# Tuning a minibinder against leucine-responsive regulatory protein

The target is leucine-responsive regulatory protein from Pseudomonadota.

Target sequence: MKRLGLDATDIRILGALQQHGPLSKSKLAEIANISATPCWARLDRLKAAGFIRGYHADIALERIADVTQVMVTVSLTHHRKADFDRFEDWVRRQDEITECVSTGGGMDYVMKTICPTLSAFQDLMQGMLNAELGVDRYMTYIATRVVKAGQPNIAKLAGSVPRDRTVRDPSEK

Starting binder sequence: SVRLFNDKEIEQLVDIYVNDYRFNGGSESDKEDPAQKFRIIAYYQGNEALFDKMLDSFLKKIKQ

The two are predicted to dock like this:
Amino acid sequence: MKRLGLDATDIRILGALQQHGPLSKSKLAEIANISATPCWARLDRLKAAGFIRGYHADIALERIADVTQVMVTVSLTHHRKADFDRFEDWVRRQDEITECVSTGGGMDYVMKTICPTLSAFQDLMQGMLNAELGVDRYMTYIATRVVKAGQPNIAKLAGSVPRDRTVRDPSEK
Amino acid sequence: SVRLFNDKEIEQLVDIYVNDYRFNGGSESDKEDPAQKFRIIAYYQGNEALFDKMLDSFLKKIKQ
């Protein structure tokens, strides 16, 4: 199977979709600076390779409710695979936990929660403690204001894109 | 861009940090962290009196 290489045109397509969401065939081609047929072929190839996992609206949550954003750090008592799996499975079931990353160096997880009320947050945390997940310590950080919320710069992350750079096959281990 | 909290929510914030404190073992050094958080909250709420109110409520509640 031939690996997909990313070139500058591919990066422009990804950036356009990141910024604007789905676009008409003609508009995407205009931004990518190529004709419509090869633009759509590139898009199909990028989707097949797994570079685009979907599209989501960017909803202004502060216009919907008095949203409370809370960050939580968690340390587990034990660090066996089963301990991590049990905690992470619980996290995946919680709608209010919108991000959770595994870390090192004194904390096992950093979670971002978005709750409709402080009462909902308190219920979430009580649920965490009642689920007997092996939590040793946790710390709560109420967001006082959002300083920045943005998307990564795809061009900077890709850097200089070689013309024949091999792209990892999504099916490759 | 700053979310303002009403009086009920201010007490809920205190309760959240009481729970953190109790779960983590309740050491004397663990009291400094909530006080710092209350100071920052009071600053962004534009109400310096909230610091003393939250701290007093916290200290009362951890004593039970």

Every structure and binding outcome described here is computed, and none has been measured.

## 1. D20K and D30G

The first mutant combines D20K in the binder's first helix with D30G in its second. By the score it is far inferior to the starting design, which remains the template, the best design so far.

No reliable placement on the target is predicted. Binder D20 normally hydrogen-bonds to target Y138 and T140, while D30 only grazes target R137. Lysine cannot accept hydrogen bonds as aspartate does, and glycine may loosen the helix, so either mutation could contribute.

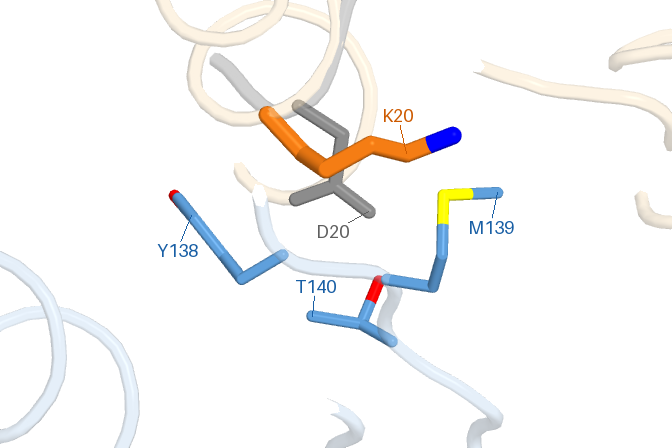
D20K beside target Y138, M139 and T140, with the old side chain in gray, the new one in orange and target residues in blue. Throughout, dashed lines are the polar contacts of just the one model drawn; some don't hold up in repeat predictions, and the text doesn't count them.

## 2. F23K

F23K, late in the first helix, is inferior by the score and is set aside.

The phenylalanine lies against target L129 and the stretch from V135 to Y138. Lysine still meets Y138 and hydrogen-bonds to the V135 backbone, but gives up the rest of that packing. Binder D20 also loses its hydrogen bond to target Y138. A flexible, charged chain probably covers this patch less well than a flat ring.

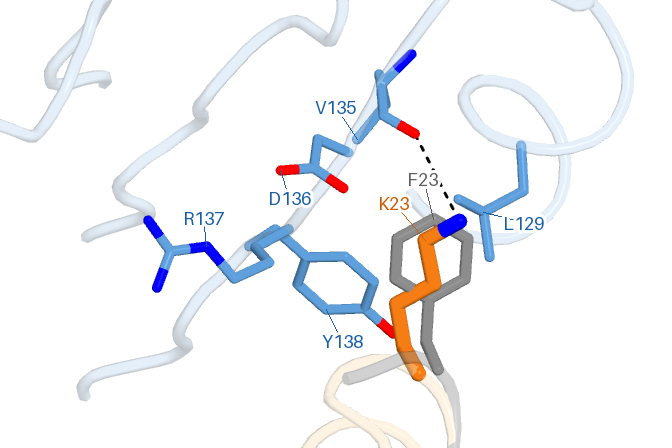
F23K with target L129, V135, D136, R137 and Y138.

## 3. L13I

Exchanging isomers in the first helix with L13I gives a mutant that is superior by the score. It becomes the template.

Both side chains nestle against target L118 and I142. Elsewhere, binder D20 gains packing against target T140 and loses its hydrogen bond to Y138. Isoleucine branches closer to the backbone and may fit this hydrophobic spot better, though the contacts offer no clear explanation.

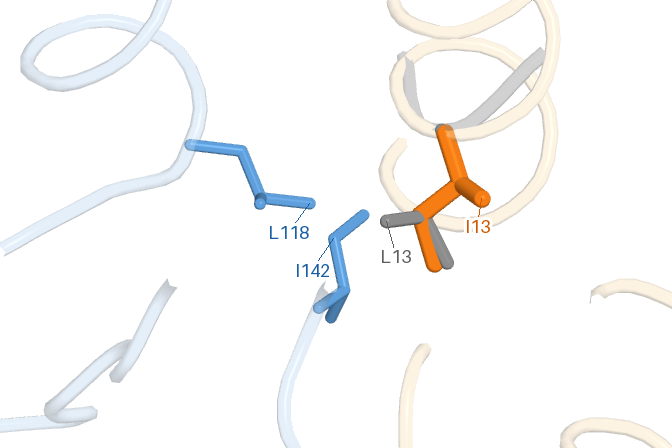
L13I with target L118 and I142.

## 4. Q12Y

Next door, Q12Y is far inferior by the score, so glutamine stays.

Binder Q12 rests against target L118 and hydrogen-bonds to S119. With tyrosine, the prediction settles on no trustworthy arrangement of the complex, leaving no new contacts to inspect. The bulky, rigid ring may simply not fit against this target helix.

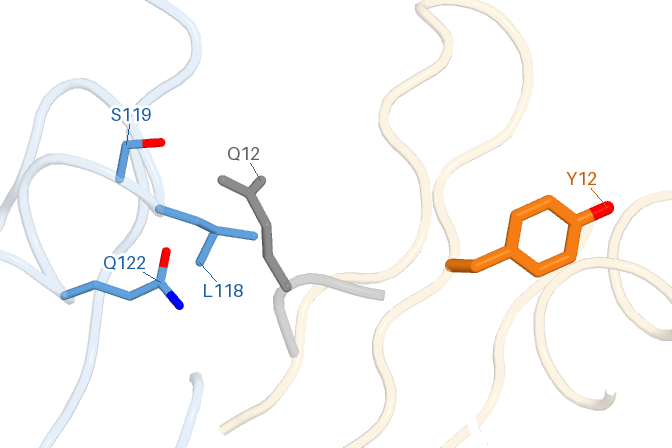
Q12Y laid onto the template's pose, with target L118, S119 and Q122.

## 5. I16Y

I16Y places an aromatic ring midway along the first helix. The score rates it far inferior, and the template stands.

Isoleucine sits among target F121, Q122 and T140. Tyrosine keeps F121 but trades the others for L118, hydrogen-bonding to its backbone. Neighboring binder Y17 loses its bond to the target T140 backbone and its packing against I142. The larger residue appears to disturb the fit around it.

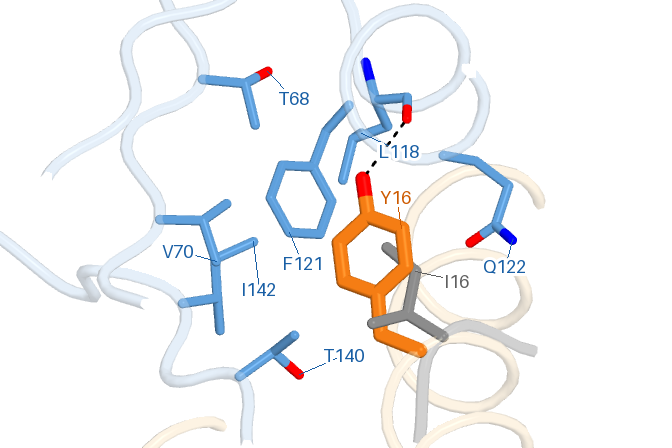
I16Y among target residues including L118, F121, Q122, T140 and I142.

## 6. N24D

Turning an amide into an acid near the end of the first helix, N24D is inferior by the score and is not kept.

Binder N24 lies against target R137, bonds to it through its own backbone, and hydrogen-bonds to the backbone of target Y138. Aspartate holds no lasting contact, despite the arginine's opposite charge. A plausible reason is that asparagine's side chain can donate a hydrogen bond, whereas aspartate's cannot.

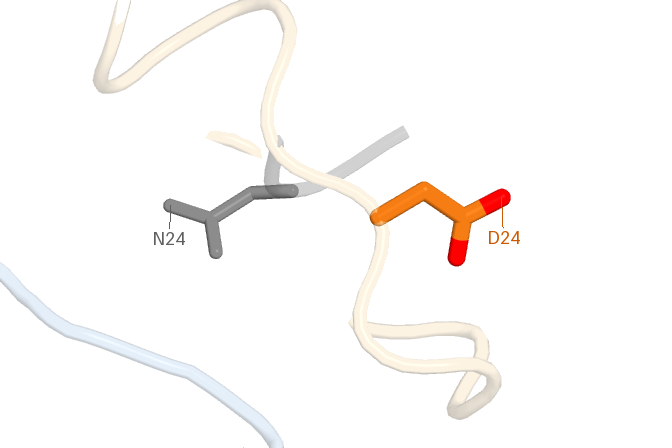
N24D with the old binder laid onto the new pose, where no target residue is near enough to draw.

## 7. Y44R

In the second helix, Y44R proves inferior by the score, leaving the template unchanged.

Tyrosine leans on target loop residues T144 and R145 and hydrogen-bonds to the latter. The new arginine still touches T144 but brings its positive charge close to R145. Repulsion and the lost bond probably outweigh the hydrogen bonds that binder R3 gains with target T68 and T144.

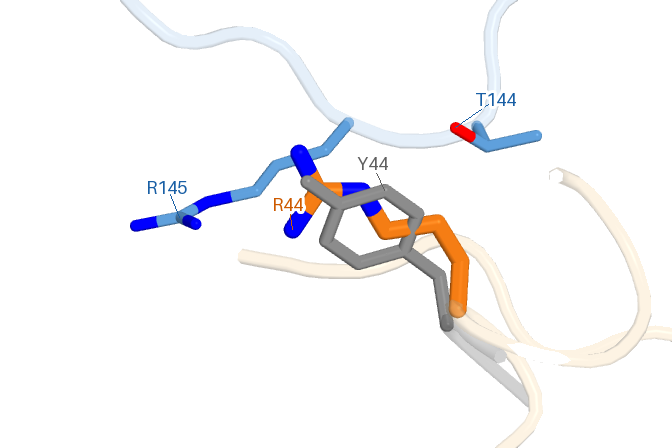
Y44R with target T144 and R145.

## 8. I16S

I16S puts a small polar residue in the middle of the first helix. This mutant is inferior by the score, and isoleucine is retained.

Serine only brushes target F121, Q122, T140 and I142, and binder Y17 loses both its packing and its backbone-directed hydrogen bond at target T140. Together with I16Y, this suggests a space suited to a medium-sized hydrophobic residue, which also helps position Y17.

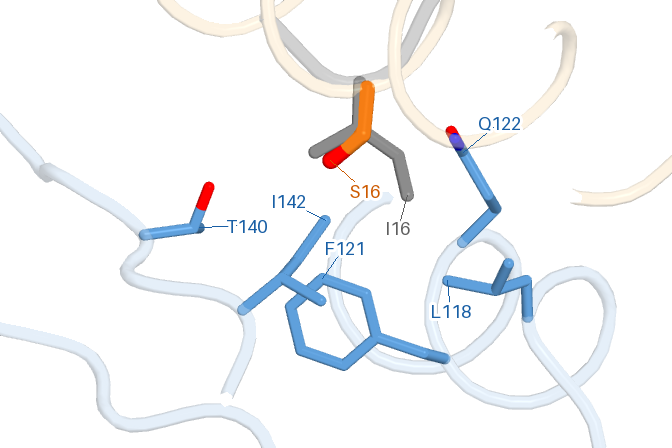
I16S with target L118, F121, Q122, T140 and I142.

## 9. N24W

With N24W in the first helix, the design is far inferior by the score, and the mutation is dropped.

Tryptophan lies across target R137 and M139, but asparagine's hydrogen bonds to R137 and the Y138 backbone disappear. Binder G25 gains a backbone bond to target D136, while binder F23 loses its packing there. A large ring seems a poor substitute for well-placed polar contacts.

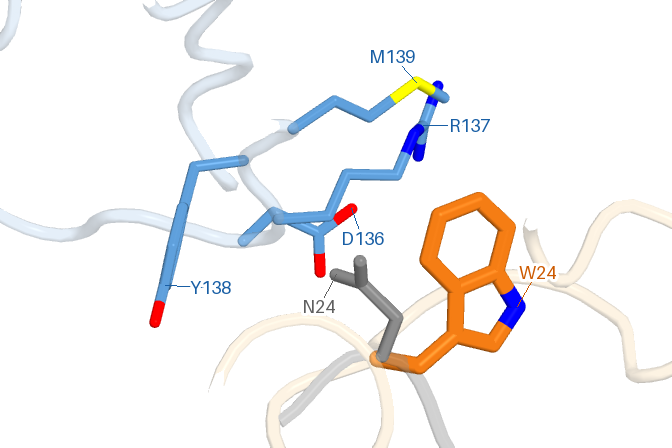
N24W with target D136, R137, Y138 and M139.

## 10. N24Q

N24Q lengthens the same side chain by one carbon. By the score it is inferior, so the template keeps asparagine.

Glutamine touches target M139 and reproduces none of the original contacts with R137 or Y138. Since the amide is still present, reach appears to matter here along with hydrogen-bonding chemistry.

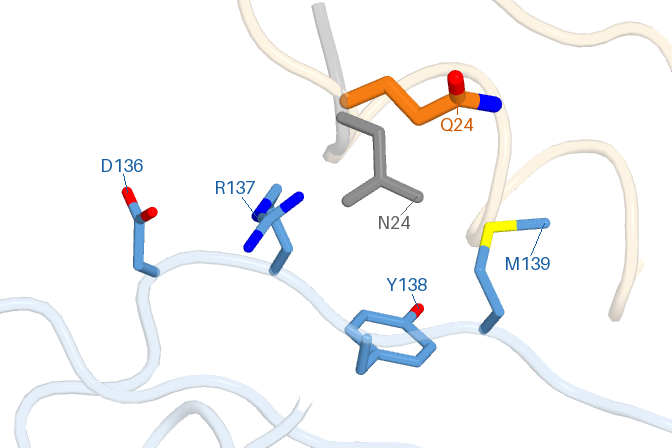
N24Q with target D136, R137, Y138 and M139.

## 11. D20E

D20E lengthens an acidic side chain in the first helix by one carbon. It is superior by the score and joins L13I in the template.

Glutamate preserves aspartate's packing against target Y138 and its hydrogen bonds to the side chain and backbone of T140. Its other packing shifts from T140 to M139, and its own backbone bonds to Y138. The extra reach may suit this target strand. Elsewhere, binder R3 gains a hydrogen bond to target T68, while binder Y17 and Y44 lose theirs to target I142 and R145, respectively.

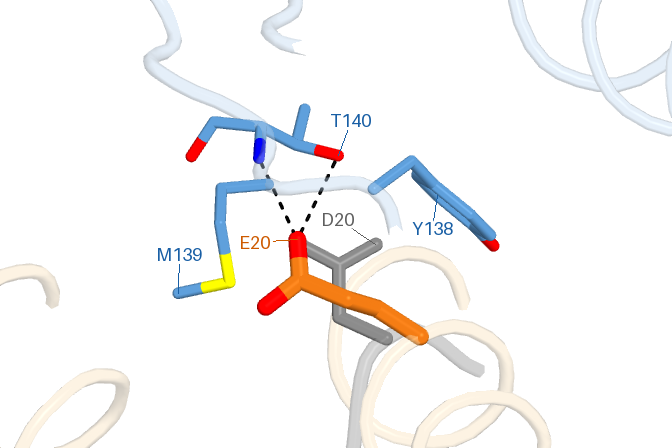
D20E with target Y138, M139 and T140.

## 12. Q12E

The first-helix mutation Q12E is about level with the template by the score and is not carried forward.

Like glutamine, glutamate rests against target L118 and hydrogen-bonds to S119, although binder E20 loses its backbone bond to target Y138. Set beside Q12Y, this suggests that shape and hydrogen bonding matter more here than charge.

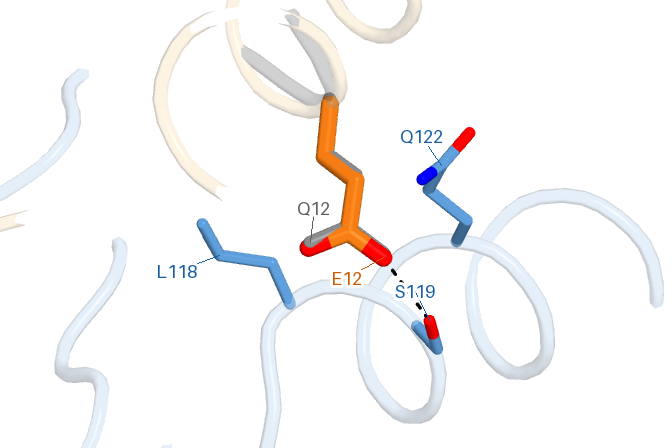
Q12E with target L118, S119 and Q122.

## 13. E9L

Early in the first helix, E9L is inferior by the score, so glutamate remains.

Binder E9 lies along target L118, which leucine scarcely reaches. Binder F5 loses contact with L118 as well. Although leucine is more hydrophobic, its branched shape may present less useful surface than glutamate's unbranched stem.

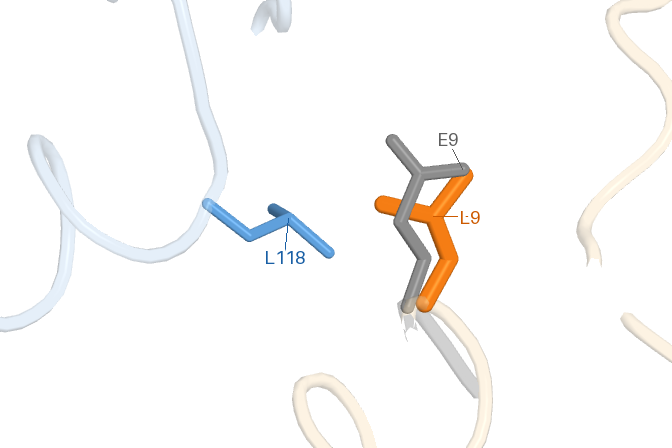
E9L with target L118.

## 14. E9M

At the same position, E9M comes out roughly equal by the score, and the template is unchanged.

Methionine maintains the contact with target L118, supporting the idea that an extended, flexible chain suits this site. Binder V2 loses its packing against target R145, and binder F5 again parts from L118. The F5 loss alone is therefore unlikely to explain the leucine result.

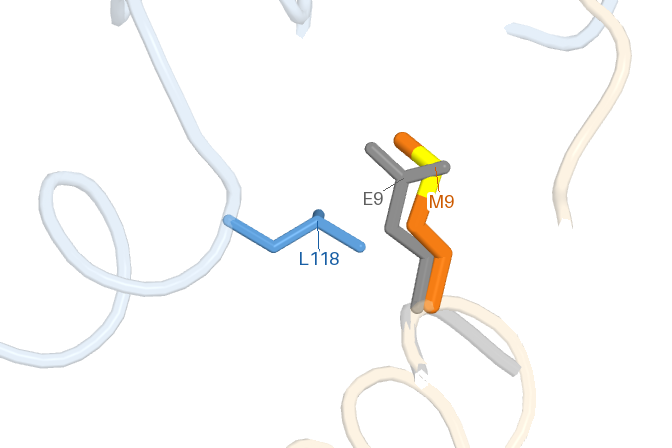
E9M with target L118.

## 15. V2S

V2S, in the binder's N-terminal loop, is comparable to the template by the score and is not adopted.

Valine sits against target R145, whereas serine only skims T144 and R145. Giving up that packing makes little difference, so it probably contributes little to predicted binding.

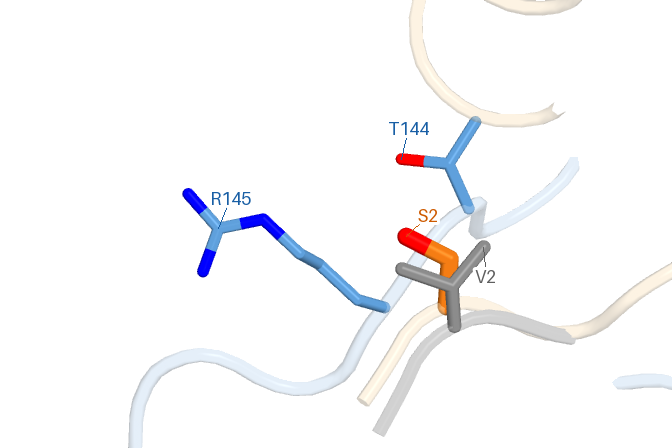
V2S with target T144 and R145.

## 16. F23H

F23H exchanges one ring for another in the first helix. The score puts it about even with the template, which keeps phenylalanine.

Histidine stays against target L129 and Y138 and replaces packing at V135 and D136 with hydrogen bonds to their backbones. Lysine at this position also bonds to V135 but loses L129, so a ring spanning L129 and Y138 may be the important feature.

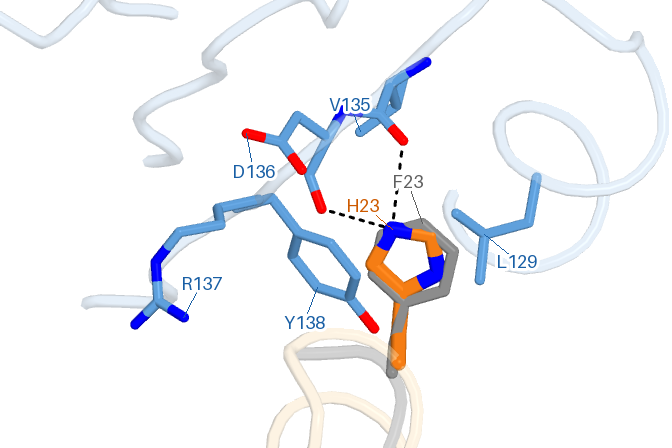
F23H with target L129, V135, D136, R137 and Y138.

## 17. Y17I and E20K

This mutant pairs Y17I with E20K, both in the first helix. It is far inferior by the score, and neither mutation is kept.

Binder Y17 covers target T140 and I142 and bonds to the T140 backbone, while isoleucine finds no stable contact. Lysine still touches target Y138 and M139 but lacks glutamate's hydrogen bonds. Binder K37 also loses its packing against target Y141. The eroded contact with this strand is the likely cause, though the mutations' effects cannot be separated.

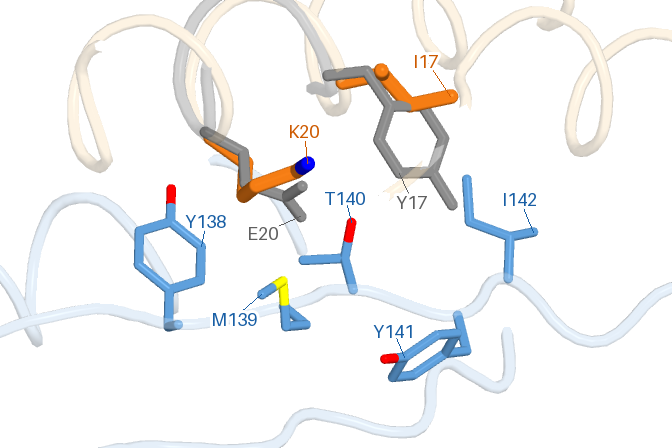
Y17I and E20K with target Y138, M139, T140, Y141 and I142.

## 18. S29E and Y44E

This mutant pairs S29E with Y44E, both in the second helix. By the score it is superior, and both mutations enter the template.

Binder position 29 has no persistent target contact before or after. E44 retains tyrosine's packing against target T144 and R145 and adds a salt bridge to R145. Meanwhile, binder E20 loses its backbone bond to target Y138, and binder F23 its contact with target D136. Charge pairing is a plausible explanation and agrees with Y44R, but neither mutation is tested alone.

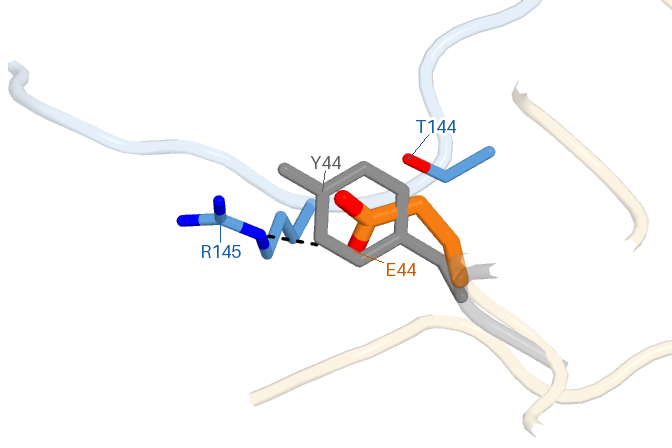
Y44E with target T144 and R145.

## The resulting design

The best design carries L13I, D20E, S29E and Y44E. It is far superior to the start by the score, and its interface is predicted with confidence.

Final binder sequence: SVRLFNDKEIEQIVDIYVNEYRFNGGSEEDKEDPAQKFRIIAYEQGNEALFDKMLDSFLKKIKQ

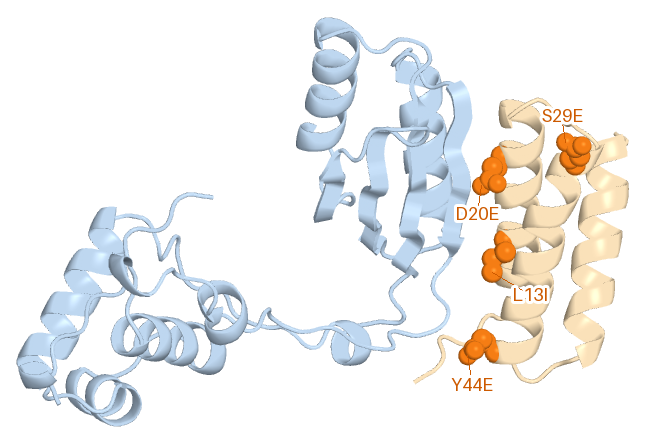
The whole final complex, with the target in pale blue, the binder in pale orange and side chains that differ from the start as orange spheres.

## What this target wants from a binder

The predictions favor a first helix that engages the target strand from R137 to I142 along with the helical residues L118, F121 and Q122. In the hydrophobic center, they prefer isoleucine at binder positions 13 and 16. Along the strand, they favor glutamate at 20 and asparagine at 24, whose hydrogen bonds reach the target backbone. Binder Y17 and K37 bond to that backbone too, though neither is varied alone.

Around this center, the models accept a ring at binder position 23 (phenylalanine or histidine), glutamine or glutamate at 12, and a flexible glutamate or methionine at 9. Position 2 tolerates serine. Glutamate at 44, facing target R145, is favored at least in company with S29E.

The predictions disfavor tyrosine at 12 or 16, serine at 16, leucine at 9, lysine at 23, arginine at 44 and every replacement tried at 24. Lysine at 20 is also suspect, although it appears only alongside other mutations.